# Reading the interface between a minibinder and a SAM-dependent methyltransferase

The binder covers a surface of helices, loops and a short stretch of strand on a SAM-dependent methyltransferase, where aromatic and aliphatic side chains lie among polar and charged ones.

Target sequence: MPEIDWNTITEMYDGMAKLEKAFTQKQVDTMLITKEDTVVDIGSGPGRLTVPMARKAKSVTCVDAYEKMLERCMYNVKKEGLDNVKPLFKSWLDEDAVEKIGKHDIAVASRSVGMFDLIKLNQIATKYVFVMSFANAPSLREIQLDFLEGITDIPLLKPRPDARMFDYNVTFNMIYDMGANPSVVVLDDGFERFYTSNEEAYEDLRFLGTILPEHEERYRMNVDRYLNILDDGRVHLLRKTKTYVMWWKPCEIKL

Starting minibinder, 89 residues: MFLLYYLDEGFISEEEAAEFIKKTLPKGGKTPSAQINQLMLKYQLRSFPSELREEYLKKIKEIIEEHGIEVDEEVMKELEEIAKEESRR

In silico complex, binder last:
């Protein structure tokens, strides 16, 4: 059976999460978390949301089916000096997932398997459920592949750009039909960092893929599209997108 | 949410996609979650332009076969019919 390279996958998602940090903070600021709230993060990955949520919440439980992702999440939590996060190595799709996770004030699923069972997500929350993903805007994979144009030929199984993608409108309608009053905001999002030079940017972004010596000129051209030289001489990487944040009160769901 | 989109994005694994399929298209009795997810799959499939529906369904069938998943034949027939529908506008 083919082996999954979890180290490469973990490094890519962790690197992307670091570039999104300032925009992710705005997503978390929208989530109405207080110091009295317990939070569960379903499909936490390297802790993109877990880390900023743990600064606001009483506690965060990060749930992931992949041990390497939880290890990275807990490393990032510890690096930030946070002590209110507990890992749970569990597959969301298991029959006993709701029992093992238990109830929390707020359940969150962002760009993860957690979004694939809204009823389960509703069962583990008492105050709010939050779901979020890229809106009608470039996805994580599309942005990664922008930097790898002419280097990697990885097909996407996604509707053409001119076809309507229906994601959060489907989720919204389902939650509304179940009796709740869902809310949605669409936030500006992006991937950014400040560098002292273009060369620093080229070195920092190599985690996006395999860049061989023959790819170097193409790679640098791809990166240059998203670099701007600021008045103070810094080099600003910015690739824009959008993320929706949708939430509802579990008590309003009628099953 | 589109199953294959999330798989392609790496937001879920192939193992998670297979398990979702097992729980959404089960042979025999059905849970409320499975019924809701079946409706969501049908809605999502219809939202694609006609030329993409067959490719989407083909990938789901490949996962079913590779993982030895037993599925509800009536639900699969309905999905196949949707995949063959002409777009109207």
């Amino acid at each position: 059976m083919p082996e999954i390279d979890w180290n490469t996958i973990t490094e890519m998602y962790d690197g992307m999460a670091k570039l999104e940090k300032a925009f992710t903070q705005k997503q978390v600021d929208t989530m109405l978390i207080t110091k009295e709230d317990t939070v569960v993060d379903i499909g936490s990955g390297p802790g993109r949301l877990t880390v900023p949520m743990a600064r606001k919440a009483k506690s965060v439980t990060c749930v992931d089916a992949y041990e390497k992702m939880l290890e990275r999440c807990m490393y990032n939590v510890k690096k930030e000096g946070l002590d209110n996060v507990k890992p749970l190595f569990k597959s969301w799709l298991d029959e006993d997932a709701v029992e093992k996770i238990g109830k929390h004030d707020i359940a969150v699923a962002s760009r993860s398997v957690g979004m694939f069972d809204l009823i389960k997500l509703n069962q583990i929350a008492t105050k709010y459920v939050f779901v979020m993903s890229f809106a009608n805007a470039p996805s994580l994979r599309e942005i990664q592949l922008d930097f790898l144009e002419g280097i990697t030929d990885i097909p996407l199984l996604k509707p053409r750009p001119d076809a309507r993608m229906f994601d959060y409108n489907v989720t919204f309608n389902m939650i509304y039909d179940m009796g709740a009053n869902p809310s949605v905001v669409v936030l500006d999002d992006g991937f950014e960092r400040f560098y002292t030079s273009n060369e620093e940017a080229y070195e920092d972004l190599r985690f996006l893929g395999t860049i061989l010596p023959e790819h170097e000129e193409r790679y640098r051209m791809n990166v240059d599209r998203y670099l701007n030289i600021l008045d103070d001489g810094r080099v600003h990487l910015l690739r824009k997108t959008k993320t929706y944040v949708m939430w509802w009160k579990p008590c309003e769901i009628k099953l | 949410m589109f199953l294959l989109y999330y798989l392609d994005e790496g937001f879920i694994s192939e193992e998670e996609a297979a398990e979702f399929i097992k729980k959404t298209l089960p042979k025999g009795g059905k849970t409320p979650s499975a019924q809701i997810n079946q409706l969501m799959l049908k809605y999502q499939l219809r939202s694609f332009p006609s030329e993409l529906r067959e490719e989407y369904l083909k990938k789901i069938k490949e996962i079913i076969e590779e993982h030895g998943i037993e599925v509800d034949e009536e639900v699969m027939k309905e999905l196949e019919e949707i995949a063959k529908e002409e777009s109207r506008r």

All structures and binding outcomes here are computational predictions, and none has been measured. Each variant is compared with the parent sequence, meaning the best design so far. Substitutions are always in the binder.

## The surface around target F116

What does F20->I do in the binder's second helix?

It gives a far better predicted binder and is carried forward. The starting design cannot be placed reliably on the target, whereas the variant settles with I20 against target L93 and F116. The smaller, branched side chain may fit this hydrophobic patch better than a ring.

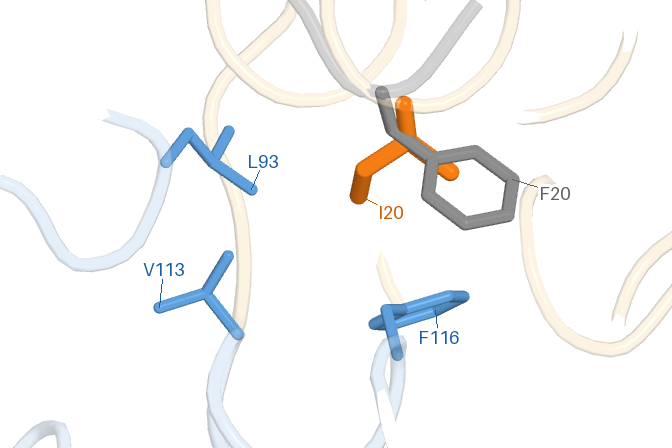
F20->I beside target L93, V113 and F116, with the old side chain gray, the new one orange and target residues blue. Dashes in these pictures mark polar contacts in a single prediction; the text goes by what most predictions agree on, which may be fewer bonds.

How does F2->W fare in the binder's opening loop?

This variant is a far poorer predicted binder and is dropped. Binder F2 rests against target F116 and D167, but with tryptophan the binding arrangement becomes uncertain. The double ring is plausibly too bulky.

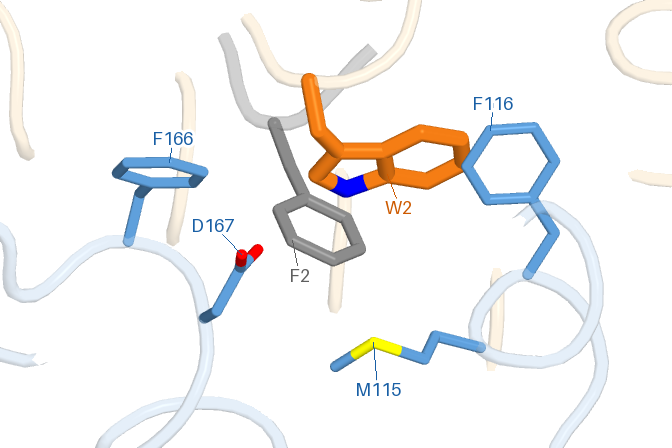
F2->W with target M115, F116, F166 and D167.

What follows from L3->F in the first helix?

The result is a far poorer predicted binder, so leucine stays. Binder L3 lies against target F116. Phenylalanine could in principle pair with that ring, yet no dependable complex emerges, suggesting that its size or rigidity is unsuitable.

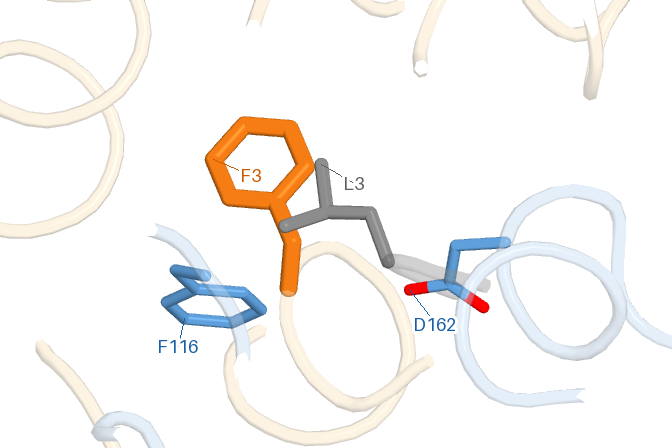
L3->F with target F116 and D162.

What happens with N37->R in the third helix?

Arginine makes a far poorer predicted binder and is not kept. Binder N37 only grazes target F116, yet replacing it leaves the binder without a reliable placement. That light contact explains little, though a long, charged side chain may be hard to accommodate.

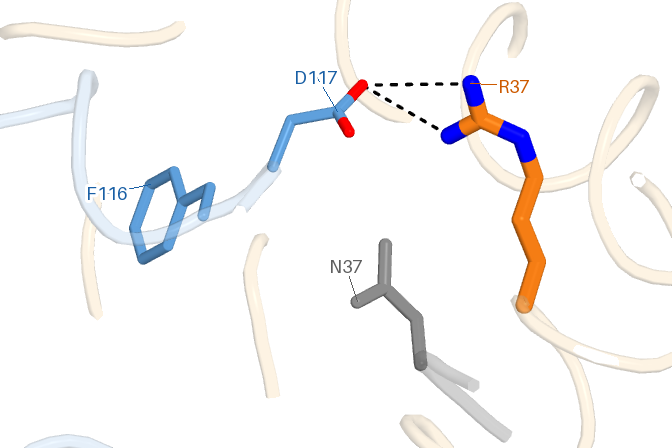
N37->R with target F116 and D117.

How does L3->I compare with the parent sequence?

Predicted binding is about the same, and the parent sequence stands. Isoleucine touches target F116 more lightly than leucine does, and binder L4 loses contact with target K158. Position 3 appears to tolerate an aliphatic side chain of the same size.

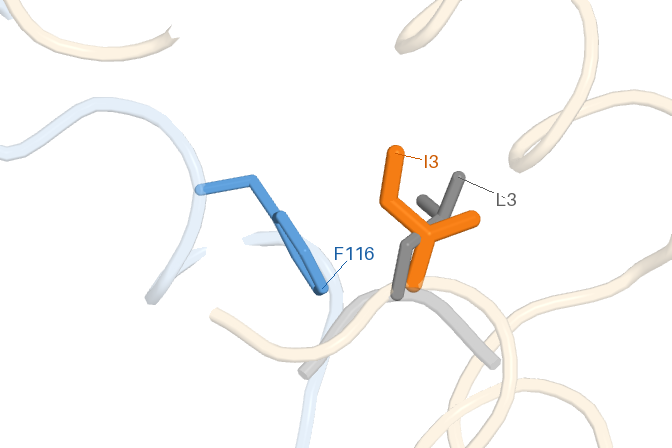
L3->I with target F116.

## The target's loops and neighboring helices

What is the effect of F48->M, in the loop after the third helix?

It yields a better predicted binder, which becomes the parent sequence. Binder F48 lies against target P159, while methionine brushes target R164 and M165 instead. Binder L52 also gains contact with target R160, so the flexible side chain may help the adjacent helix settle.

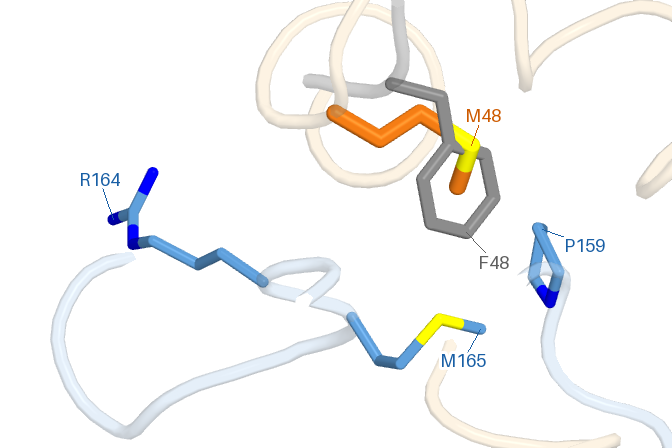
F48->M with target P159, R164 and M165.

Where does S33->K, in the third helix, leave the design?

It is a far poorer predicted binder, and serine is retained. Binder S33 forms a hydrogen bond with target D117. Lysine might seem a natural partner for aspartate, but the variant has no well-defined binding position. The spacing probably suits a short side chain.

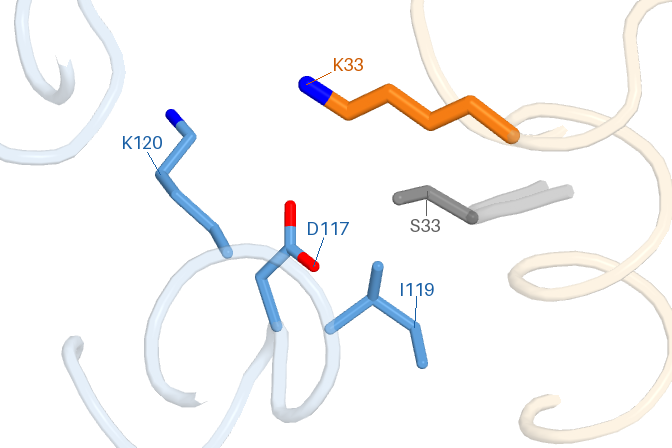
S33->K with target D117, I119 and K120.

What does F11->E do in the loop after the first helix?

A far poorer predicted binder results, and it is set aside. Binder F11 nestles among target Y13, R111, F134 and L140, whereas glutamate keeps only R111. Binder F2 also trades target M115 and F116 for M165, and binder L4 loses target L157. A negative charge near arginine apparently cannot replace the ring's broad packing.

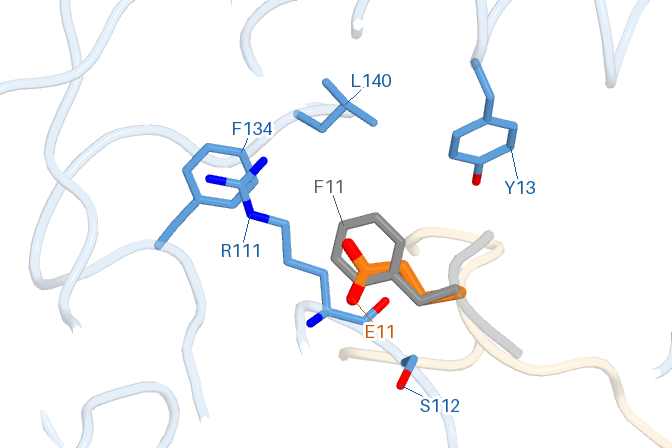
F11->E with target Y13, R111, S112, F134 and L140.

How does the design respond to F2->Y?

It becomes a poorer predicted binder, so phenylalanine remains. In the current parent sequence, F2 meets target M115, F116 and F166. Tyrosine retains only F166, and binder I36 loses target M178. Together with the tryptophan result, this suggests little tolerance for added bulk or polarity on the ring.

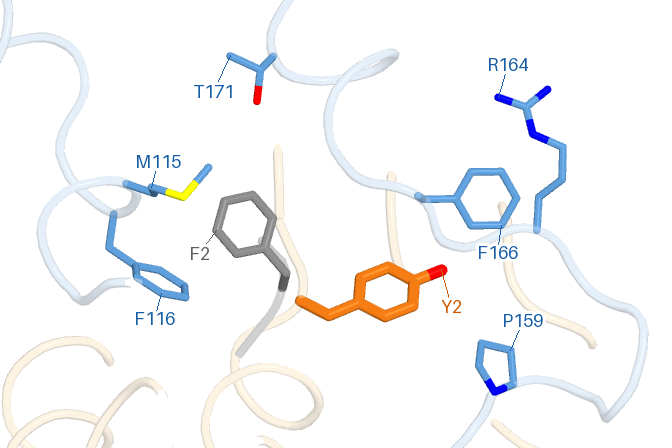
F2->Y with nearby target residues, including M115, F116 and F166.

What comes of Y43->L in the third helix?

This is a poorer predicted binder and goes no further. Binder Y43 leans on target V170 and M174, while leucine only skims target F166 and V170. Binder F2, L7 and D8 also lose contact with target M115, L157 and L156, respectively. Leucine may lack the reach to hold this helix in place.

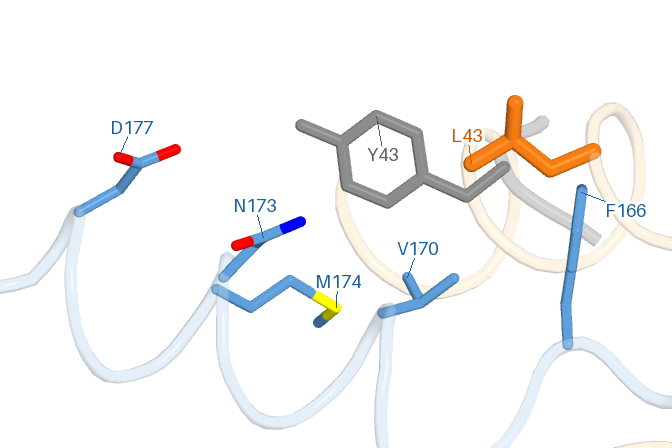
Y43->L with target F166, V170, N173, M174 and D177.

How does L3->R turn out?

The variant is a far poorer predicted binder and is discarded. Arginine keeps leucine's contact with target F116, and adds a salt bridge to target D167 and hydrogen bonds to target T171 and the M115 backbone. However, binder F2, Y5 and L7 lose target M115, S139 and L157, respectively. Fitting a large, charged group here may cost more than the new bonds repay.

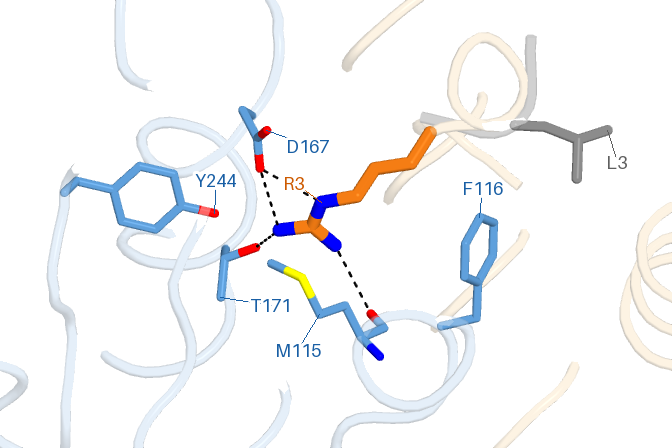
L3->R with nearby target residues, including M115, F116, D167 and T171.

What does I36->V change in the third helix?

Valine gives a better predicted binder and joins the parent sequence. It preserves isoleucine's contacts with target M174 and M178 and adds target I119, although the backbone of binder G10 loses a hydrogen bond to target Y13. The smaller side chain may let the helix sit more snugly on this hydrophobic surface.

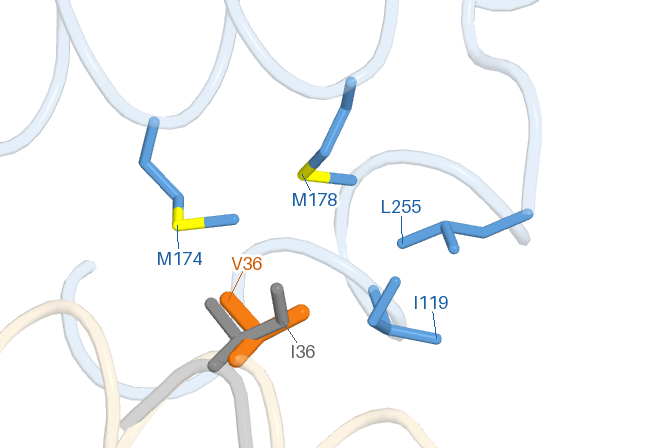
I36->V with target I119, M174, M178 and L255.

## The junction of the binder's first and second helices

What is the outcome of S13->L in this loop?

The two designs are comparable predicted binders, and serine stays. Binder S13 hydrogen-bonds to target Y66, while leucine lies against target W6 and Y66. The new packing may roughly offset the lost bond.

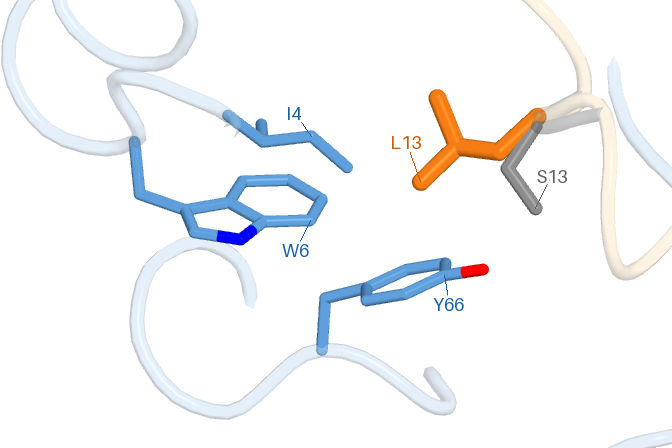
S13->L with target I4, W6 and Y66.

How does F11->Y fare in the same loop?

Tyrosine makes a poorer predicted binder and is not adopted. It keeps target Y13, R111 and L140 but loses F134. Binder G10 regains its hydrogen bond to target Y13 and binder Q44 reaches target F166, yet binder L4 loses target L157 and K158, and binder L7 also loses L157. As with glutamate, a polar group seems ill-suited to this pocket.

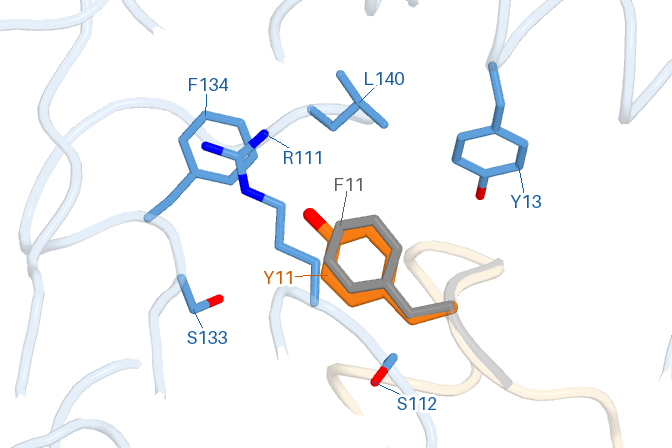
F11->Y with target Y13, R111, S112, S133, F134 and L140.

What does E14->R do in the second helix?

Predicted binding is essentially unchanged, so the parent sequence is kept. Binder E14 has no consistent target contact, and arginine merely grazes target L157. The position is probably too peripheral for the charge reversal to matter.

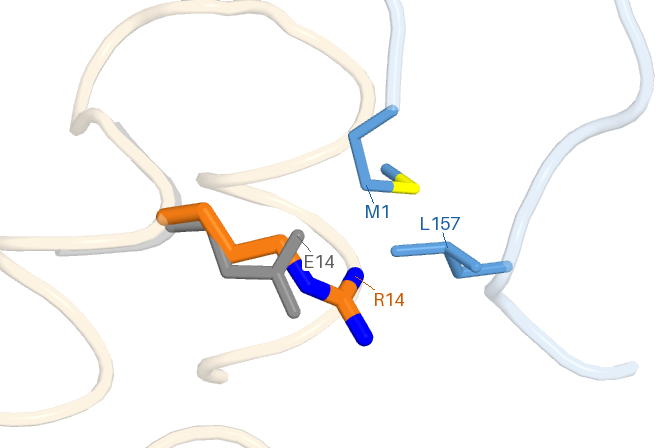
E14->R with target M1 and L157.

## The whole interface

The best design overall carries F20->I + F48->M + I36->V. It is a far better predicted binder than the start, with a confidently modelled interface.

Final sequence: MFLLYYLDEGFISEEEAAEIIKKTLPKGGKTPSAQVNQLMLKYQLRSMPSELREEYLKKIKEIIEEHGIEVDEEVMKELEEIAKEESRR

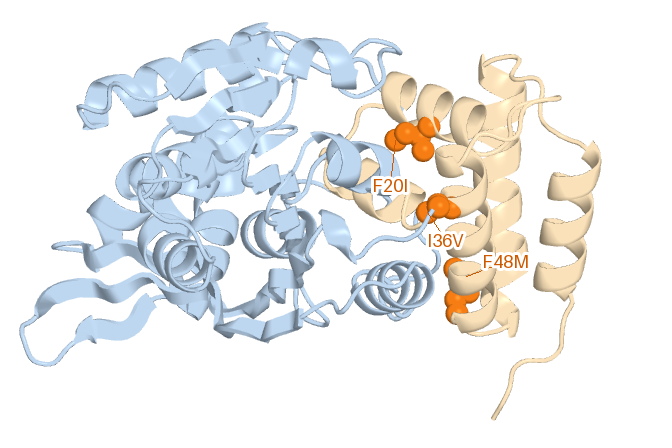
The final complex, with the target pale blue, the binder pale orange and side chains that differ from the start as orange spheres.

The predictions favor closely fitted hydrophobic side chains around target F116: phenylalanine at binder position 2, leucine or isoleucine at 3, and isoleucine at 20. They also favor phenylalanine at binder position 11, among target Y13, R111, F134 and L140. Along the binder's third helix, the preferred residues are serine at 33 to hydrogen-bond with target D117, compact valine at 36, asparagine at 37 and tyrosine at 43, with flexible methionine at 48 in the following loop.

Binder positions 13 and 14 tolerate the substitutions tried. Elsewhere in the binder, the predictions argue against larger rings at 2, phenylalanine at 3, 20 or 48, polar groups at 2 or 11, shortening 43 to leucine, and long, positively charged side chains at 3, 33 or 37, even with a target aspartate nearby.